Interviewer: The target is glycerol dehydratase from Geosporobacter: MAINAKITKPHINVFYHKGSIIAESFNHVIWGIEEEGIPYVIEGKQEETALELACLGAESSNLGVGIGIGKDGLLILHYNKLQKDHPLFRIKLKDSAETLRKIGANAARLVKGIPFKAI

The starting nanobody, numbered sequentially like the target, is: QVQLVESGGGLVQAGGSLRLSCAASGSISSIIIMGWYRQAPGKQRELVATITSAGYIYYADSVKGRFTISRDNAKNTVYLQMNSLKPEDTAVYYCRHEILQSGGPRPYWGQGTQVTVSS

Predicted complex (target, then binder):
Amino acid sequence: MAINAKITKPHINVFYHKGSIIAESFNHVIWGIEEEGIPYVIEGKQEETALELACLGAESSNLGVGIGIGKDGLLILHYNKLQKDHPLFRIKLKDSAETLRKIGANAARLVKGIPFKAI
Amino acid sequence: QVQLVESGGGLVQAGGSLRLSCAASGSISSIIIMGWYRQAPGKQRELVATITSAGYIYYADSVKGRFTISRDNAKNTVYLQMNSLKPEDTAVYYCRHEILQSGGPRPYWGQGTQVTVSS
Repeated sequence: MAINAKITKPHINVFYHKGSIIAESFNHVIWGIEEEGIPYVIEGKQEETALELACLGAESSNLGVGIGIGKDGLLILHYNKLQKDHPLFRIKLKDSAETLRKIGANAARLVKGIPFKAI
Repeated sequence: QVQLVESGGGLVQAGGSLRLSCAASGSISSIIIMGWYRQAPGKQRELVATITSAGYIYYADSVKGRFTISRDNAKNTVYLQMNSLKPEDTAVYYCRHEILQSGGPRPYWGQGTQVTVSS
């Protein structure tokens, strides 16, 4: 497929540990991104930690933004302009639906450059 | 602590131009989002323009095509070039940055600079 009429839009990457996380468990995160109107891709990965997944997502994102959900339920929002050991936000998957939704919104708001919702 | 200081405000005739500056000083880690807000008498403070550390830019619809935001990362300074000014642009203009701290991004505000556009 040398020329594709449909090119993948720049997007936020949401990467999760495939072995222990089911995508439905972070639906509220996705709804937060959708409310703000930024494209996203969800992909299960073999990496185990939220930090690895978030960093991989941010590095491979044209928008520089990645969310990683690790084997232990840690969720990290990372921005590729930051040092890898100082992620932008860190929460747990078991936190409230409101918190999950806000983290998704904040990933998109980072791309738009508008104020973060308080977590 | 972090201090934001605006400059460049003043009185100008409609159709004129002003350039605002905001210098950040103090214990500054990573500035994630740099921006300008304004508040006219009797109105709520509104977002005017932002620029992220990745270079993504947002403008409010009311200023698109007339205002240009830019930054000098070496000086931790953000600028707002305001052209084709209208009486409706009269407001106190505030610098606001999202700056990464140990607990996540926090907003910081400057004291404001008055812009008055006479007809």

Designer: All structures and binding changes here are computed predictions, not experimental observations.

Interviewer: The first step makes I33F/L100F, in the binder's CDR1 and CDR3. What happens?

Designer: Predicted binding is greatly improved, and both mutations are kept. F33 retains the isoleucine's contacts with target G113 and F116 and adds I114. F100, like the leucine, lies against target L82, H86 and L88. Binder T50 gains a hydrogen bond to the target's K112 backbone, while binder I32 and A54 lose some packing. The rings may cover these largely nonpolar patches better, but neither can be credited alone.

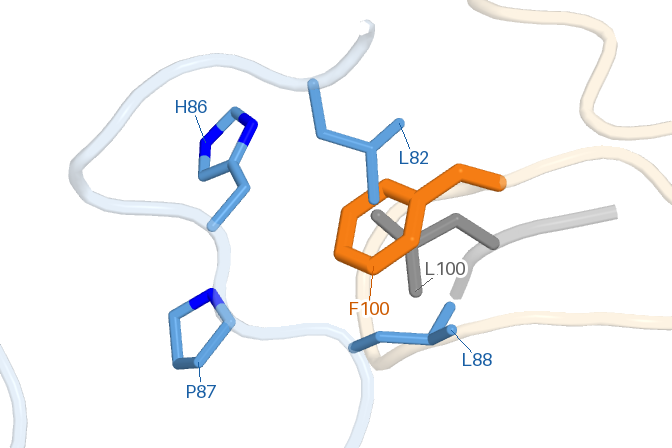
L100F beside target L82, H86, P87 and L88, with the old side chain gray, the new one orange and target residues blue. These views use one predicted model apiece and draw its polar contacts as dashes; some don't hold up in repeat predictions, and the text doesn't count them.

Interviewer: What about P105I, in CDR3?

Designer: It scores far below the best design so far. The proline rests against target L88, F89 and F116, while the isoleucine variant cannot be placed reliably. Both are hydrophobic, so proline's compact ring or its restraint on the loop may matter.

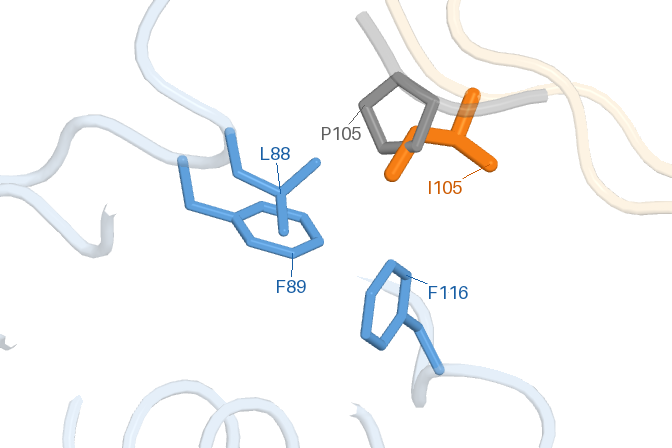
P105I with target L88, F89 and F116.

Interviewer: And P105F at the same position?

Designer: This is expected to be a much weaker binder, with an uncertain binding geometry. An aromatic ring might seem suited to the target's F89 and F116, but extra nonpolar surface apparently cannot replace proline's shape.

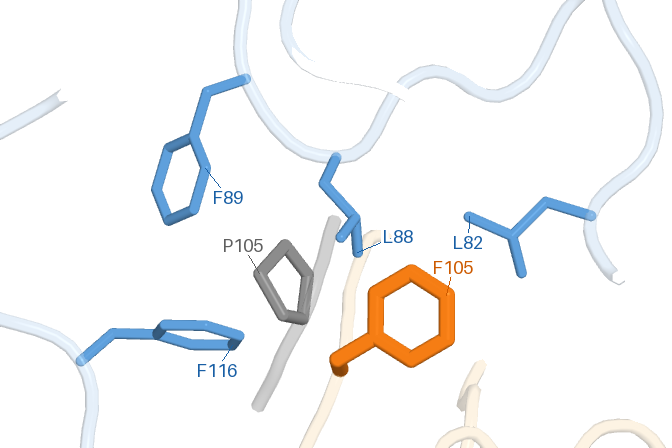
P105F with target L82, L88, F89 and F116.

Interviewer: How does F33M/T52G/R96L fare, with a mutation in each CDR?

Designer: Predicted binding is sharply reduced. Beforehand, F33 covers target G113, I114 and F116, T52 grazes target Y79 and the L110 to G113 stretch, and R96 leans on target P115. No dependable complex emerges for the variant, and the loss cannot be assigned to one mutation.

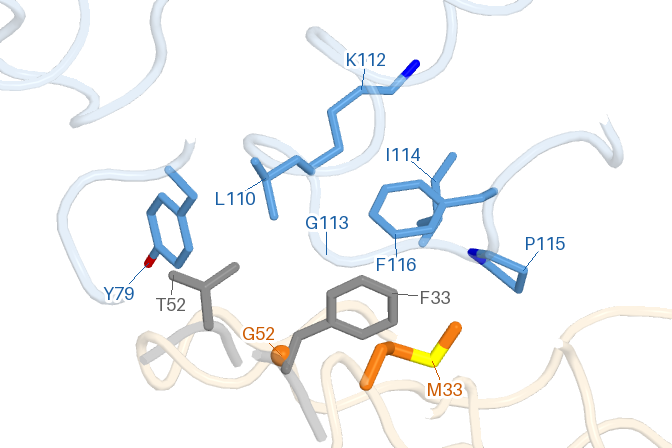
F33M/T52G near target Y79, L110 and K112 through F116.

Interviewer: What comes of S53Q/A54G/F100Y, spanning CDR2 and CDR3?

Designer: It is predicted to bind more tightly and becomes the best design so far. Q53 keeps the serine's contact with target K81 and also reaches Y79. G54 preserves the backbone hydrogen bond to target Y79, which needs no side chain. Y100 still meets target L82, H86 and L88, but now also touches P87 and hydrogen-bonds to its backbone. Tyrosine's hydroxyl plausibly adds a polar anchor without sacrificing ring packing, though this step does not separate the mutations' effects.

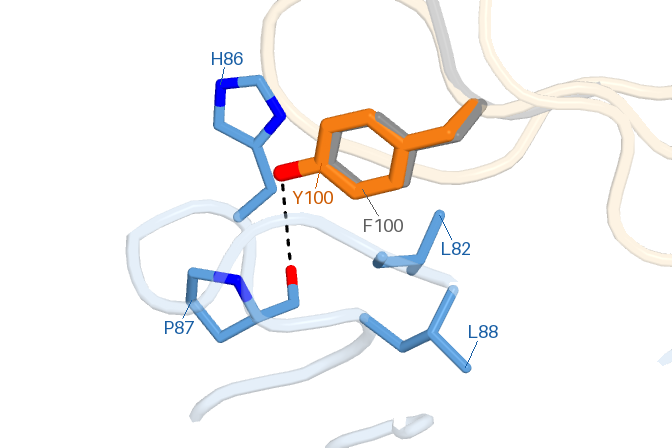
F100Y with target L82, H86, P87 and L88.

Interviewer: From there, what does T50Q/T52N/P105M do in CDR2 and CDR3?

Designer: The variant scores far below its parent. T50 normally hydrogen-bonds to the target's K112 backbone and touches G113, with T52 lightly brushing that stretch. The new contacts are too uncertain to describe. Replacing binder P105 could be enough to explain the drop, given the earlier single mutations.

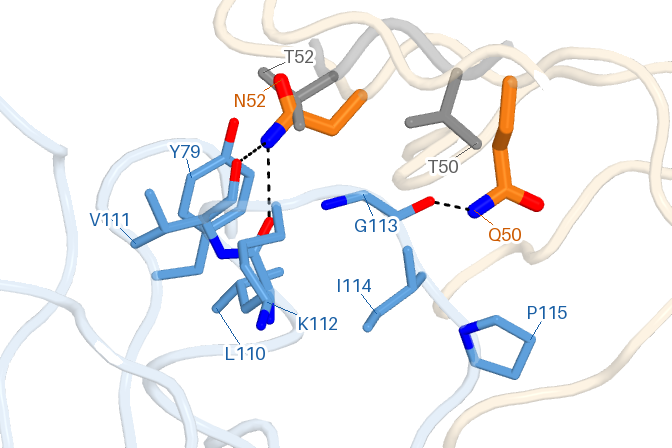
T50Q/T52N near target Y79 and L110 through P115.

Interviewer: And F33L alone, in CDR1?

Designer: It is predicted to bind much more weakly. Leucine keeps target G113 and I114 but trades F116 for P115. Nearby, binder T50 shifts its hydrogen bond from the target's K112 backbone to that of G113, and binder Y37 loses target P115. Binder I32 and Y58 pick up target F116 and I114 respectively, apparently without compensating. This suggests that a ring reaching from position 33 to target F116 is valuable.

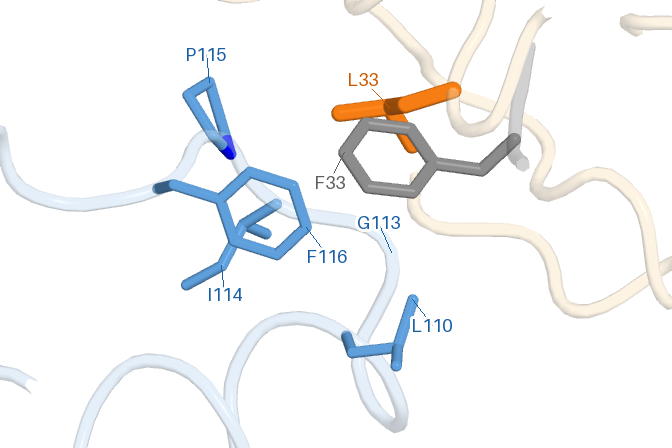
F33L with target L110, G113, I114, P115 and F116.

Interviewer: What about I32L, next door?

Designer: Predicted binding is essentially unchanged, so I32 stays. In the best design so far, isoleucine touches target Y79 and L88, whereas leucine touches Y79, L82 and F116. One set of hydrophobic contacts seems about as useful as the other.

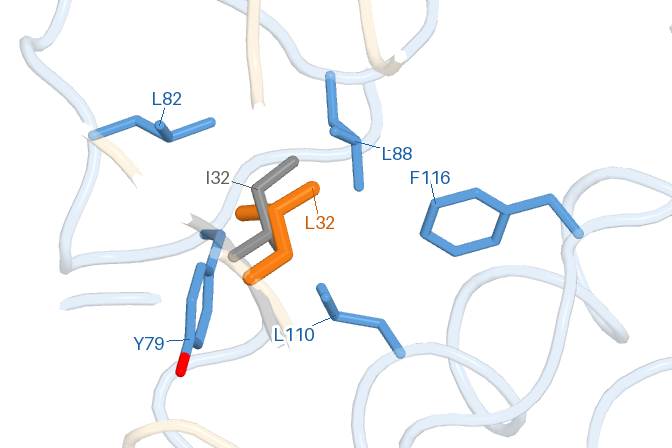
I32L with target Y79, L82, L88, L110 and F116.

Interviewer: How does G54R/Y56R/G104A turn out, in CDR2 and CDR3?

Designer: A much weaker binder is expected. In place of glycine's backbone bond to target Y79, R54 hydrogen-bonds to target N80 and the N62 backbone and lies against L63, Y79 and K81. R56 keeps target V111 but loses K112, and A104 has no consistent contact where glycine skimmed target L88. The added contacts do not explain the drop. Placing arginines near the target's K81 and K112 may bring charge repulsion, but no mutation is isolated here.

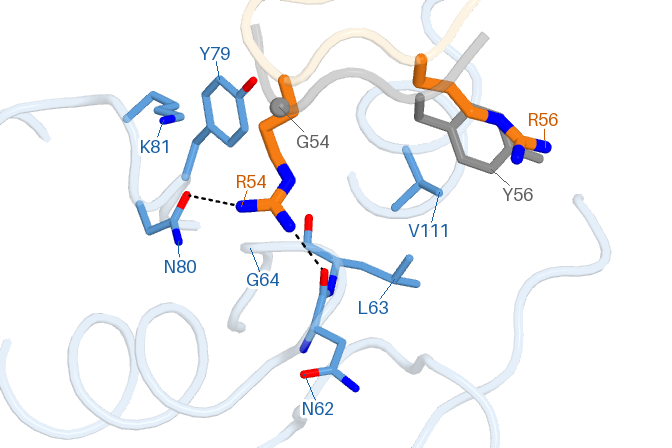
G54R/Y56R with target N62, L63, Y79, N80, K81 and V111.

Interviewer: What does T50G do in CDR2?

Designer: It greatly reduces predicted binding. The hydrogen bond to the target's K112 backbone disappears, and contact with G113 becomes marginal. Binder E98 also loses target F116, although other binder residues gain contacts with target I114 and P115. Threonine's short polar side chain probably helps seat the binder on this loop.

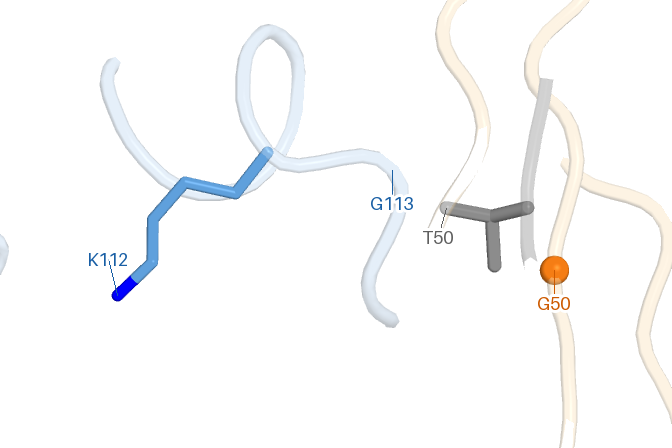
T50G with target K112 and G113.

Interviewer: And E98N, in CDR3?

Designer: That scores far below the best design so far. The glutamate lies against target F116, and the variant has no trustworthy modelled arrangement. Asparagine is shorter and uncharged, so either reach or charge might matter.

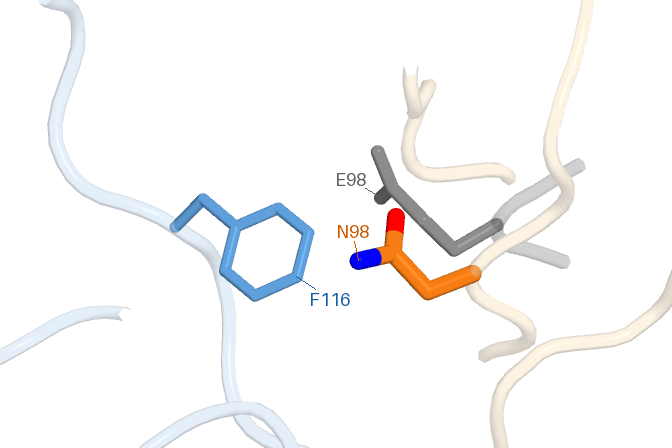
E98N with target F116.

Interviewer: What happens with T52I/R96L, in CDR2 and CDR3?

Designer: Binding is predicted to be much weaker. L96 meets target P115 as arginine does. I52 still grazes target Y79, L110 and V111, losing only faint contacts with K112 and G113. Such small differences do not explain the result, though both mutations remove polar groups that might support the binder's loops.

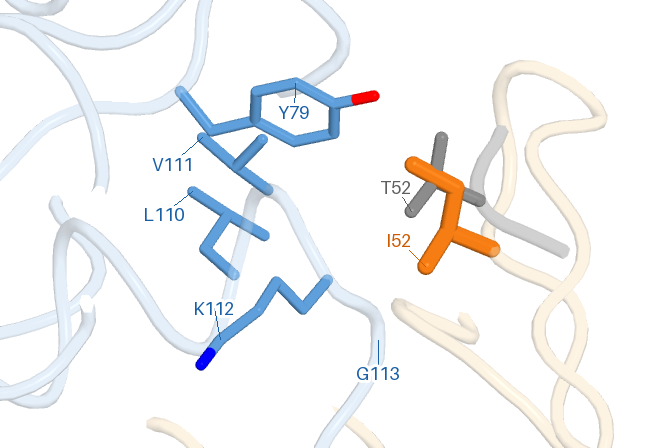
T52I with target Y79 and L110 through G113.

Interviewer: How about Q53E/R96V, in the same loops?

Designer: Predicted binding falls steeply. Q53 rests on target Y79 and K81, and R96 on target P115, but where their replacements sit is unresolved. Glutamate could in principle pair with the target's lysine, yet any such benefit seems outweighed in this combination.

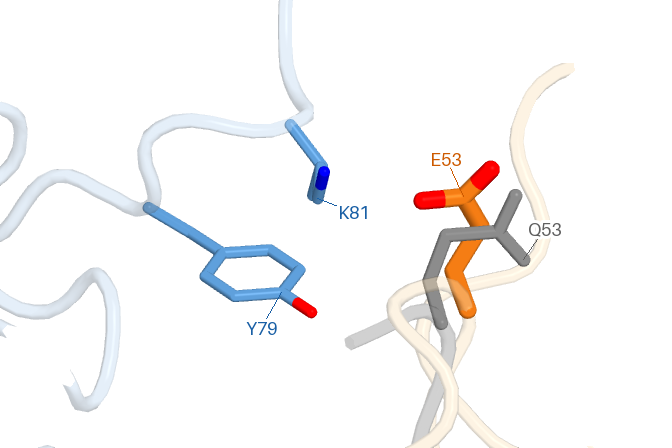
Q53E with target Y79 and K81.

Interviewer: And T52S/R96K?

Designer: It too is expected to be a far weaker binder. Serine keeps the hydroxyl near target K112, and lysine keeps the positive charge at the position facing target P115, yet no convincing complex results. Every variant replacing binder R96 has fared poorly, which hints that arginine matters, but each carries other mutations.

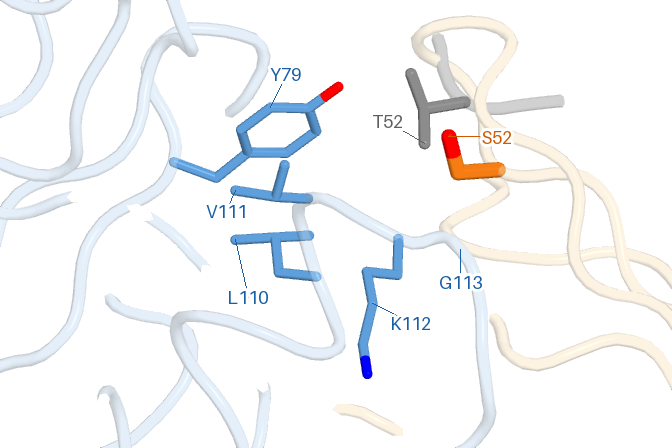
T52S with target Y79 and L110 through G113.

Interviewer: What is the result of F33L/E98I/S102G, across CDR1 and CDR3?

Designer: It scores far below the best design so far. F33 and E98 both contact target F116, while S102 has no stable partner, and the variant's placement is unclear. F33L is already costly alone, so it may account for much of the loss.

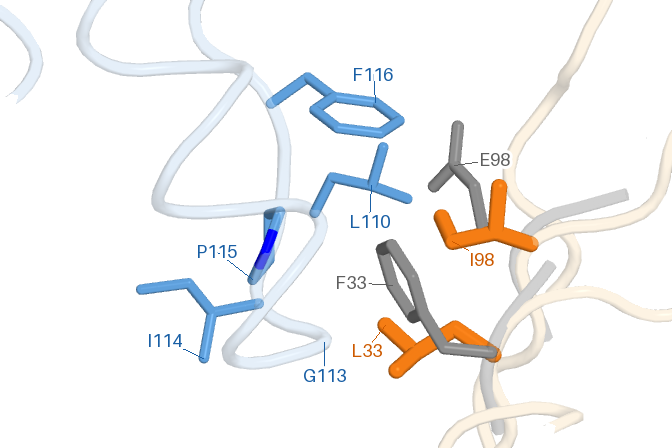
F33L/E98I, with the variant laid onto the earlier design's pose, beside target L110 and G113 through F116.

Interviewer: What about Y58M, in CDR2?

Designer: Predicted binding is improved, and the mutation is kept. Tyrosine only brushes target K112, whereas methionine settles against it. A flexible nonpolar side chain may fit the hydrocarbon part of that lysine better than a rigid ring does.

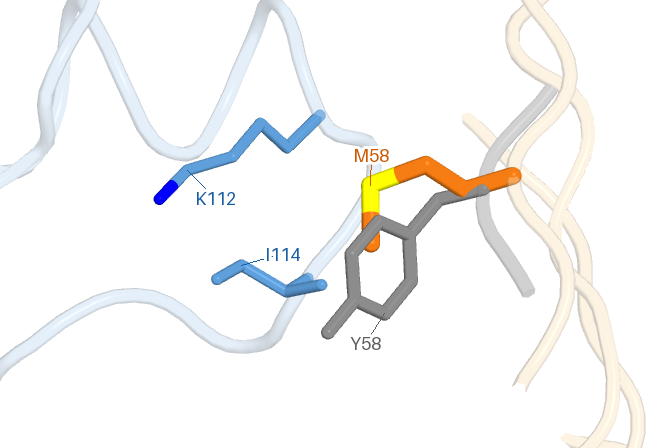
Y58M with target K112 and I114.

Interviewer: Which design is best overall?

Designer: The one carrying I33F/S53Q/A54G/Y58M/L100Y, which is predicted to bind far more tightly than the start and has a confidently modelled interface. Its sequence is: QVQLVESGGGLVQAGGSLRLSCAASGSISSIIFMGWYRQAPGKQRELVATITQGGYIMYADSVKGRFTISRDNAKNTVYLQMNSLKPEDTAVYYCRHEIYQSGGPRPYWGQGTQVTVSS

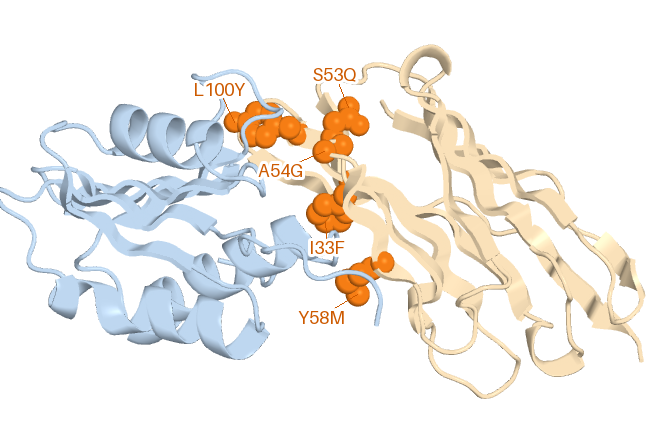
The whole final complex, with the target pale blue, the binder pale orange and side chains that differ from the start as orange spheres.

Interviewer: So what does this target want from a binder?

Designer: The predictions favor close packing on the target's K112 to F116 loop and its neighboring Y79 to F89 surface. Single mutations give the clearest support for the binder's aromatic F33, small polar T50, glutamate at 98, compact P105 and flexible M58. Position 32 accepts either isoleucine or leucine.

With less certainty, because they come from combined mutations, the predictions favor binder Y100 for ring packing and a hydrogen bond to the target's P87 backbone, Q53 and G54 against target Y79, and keeping T52 and R96.

They disfavor replacing binder P105 with larger hydrophobic residues, exchanging F33 for leucine, removing the T50 side chain or shortening E98 to asparagine. They also disfavor the combination that puts arginines at 54 and 56, despite the new contacts it makes.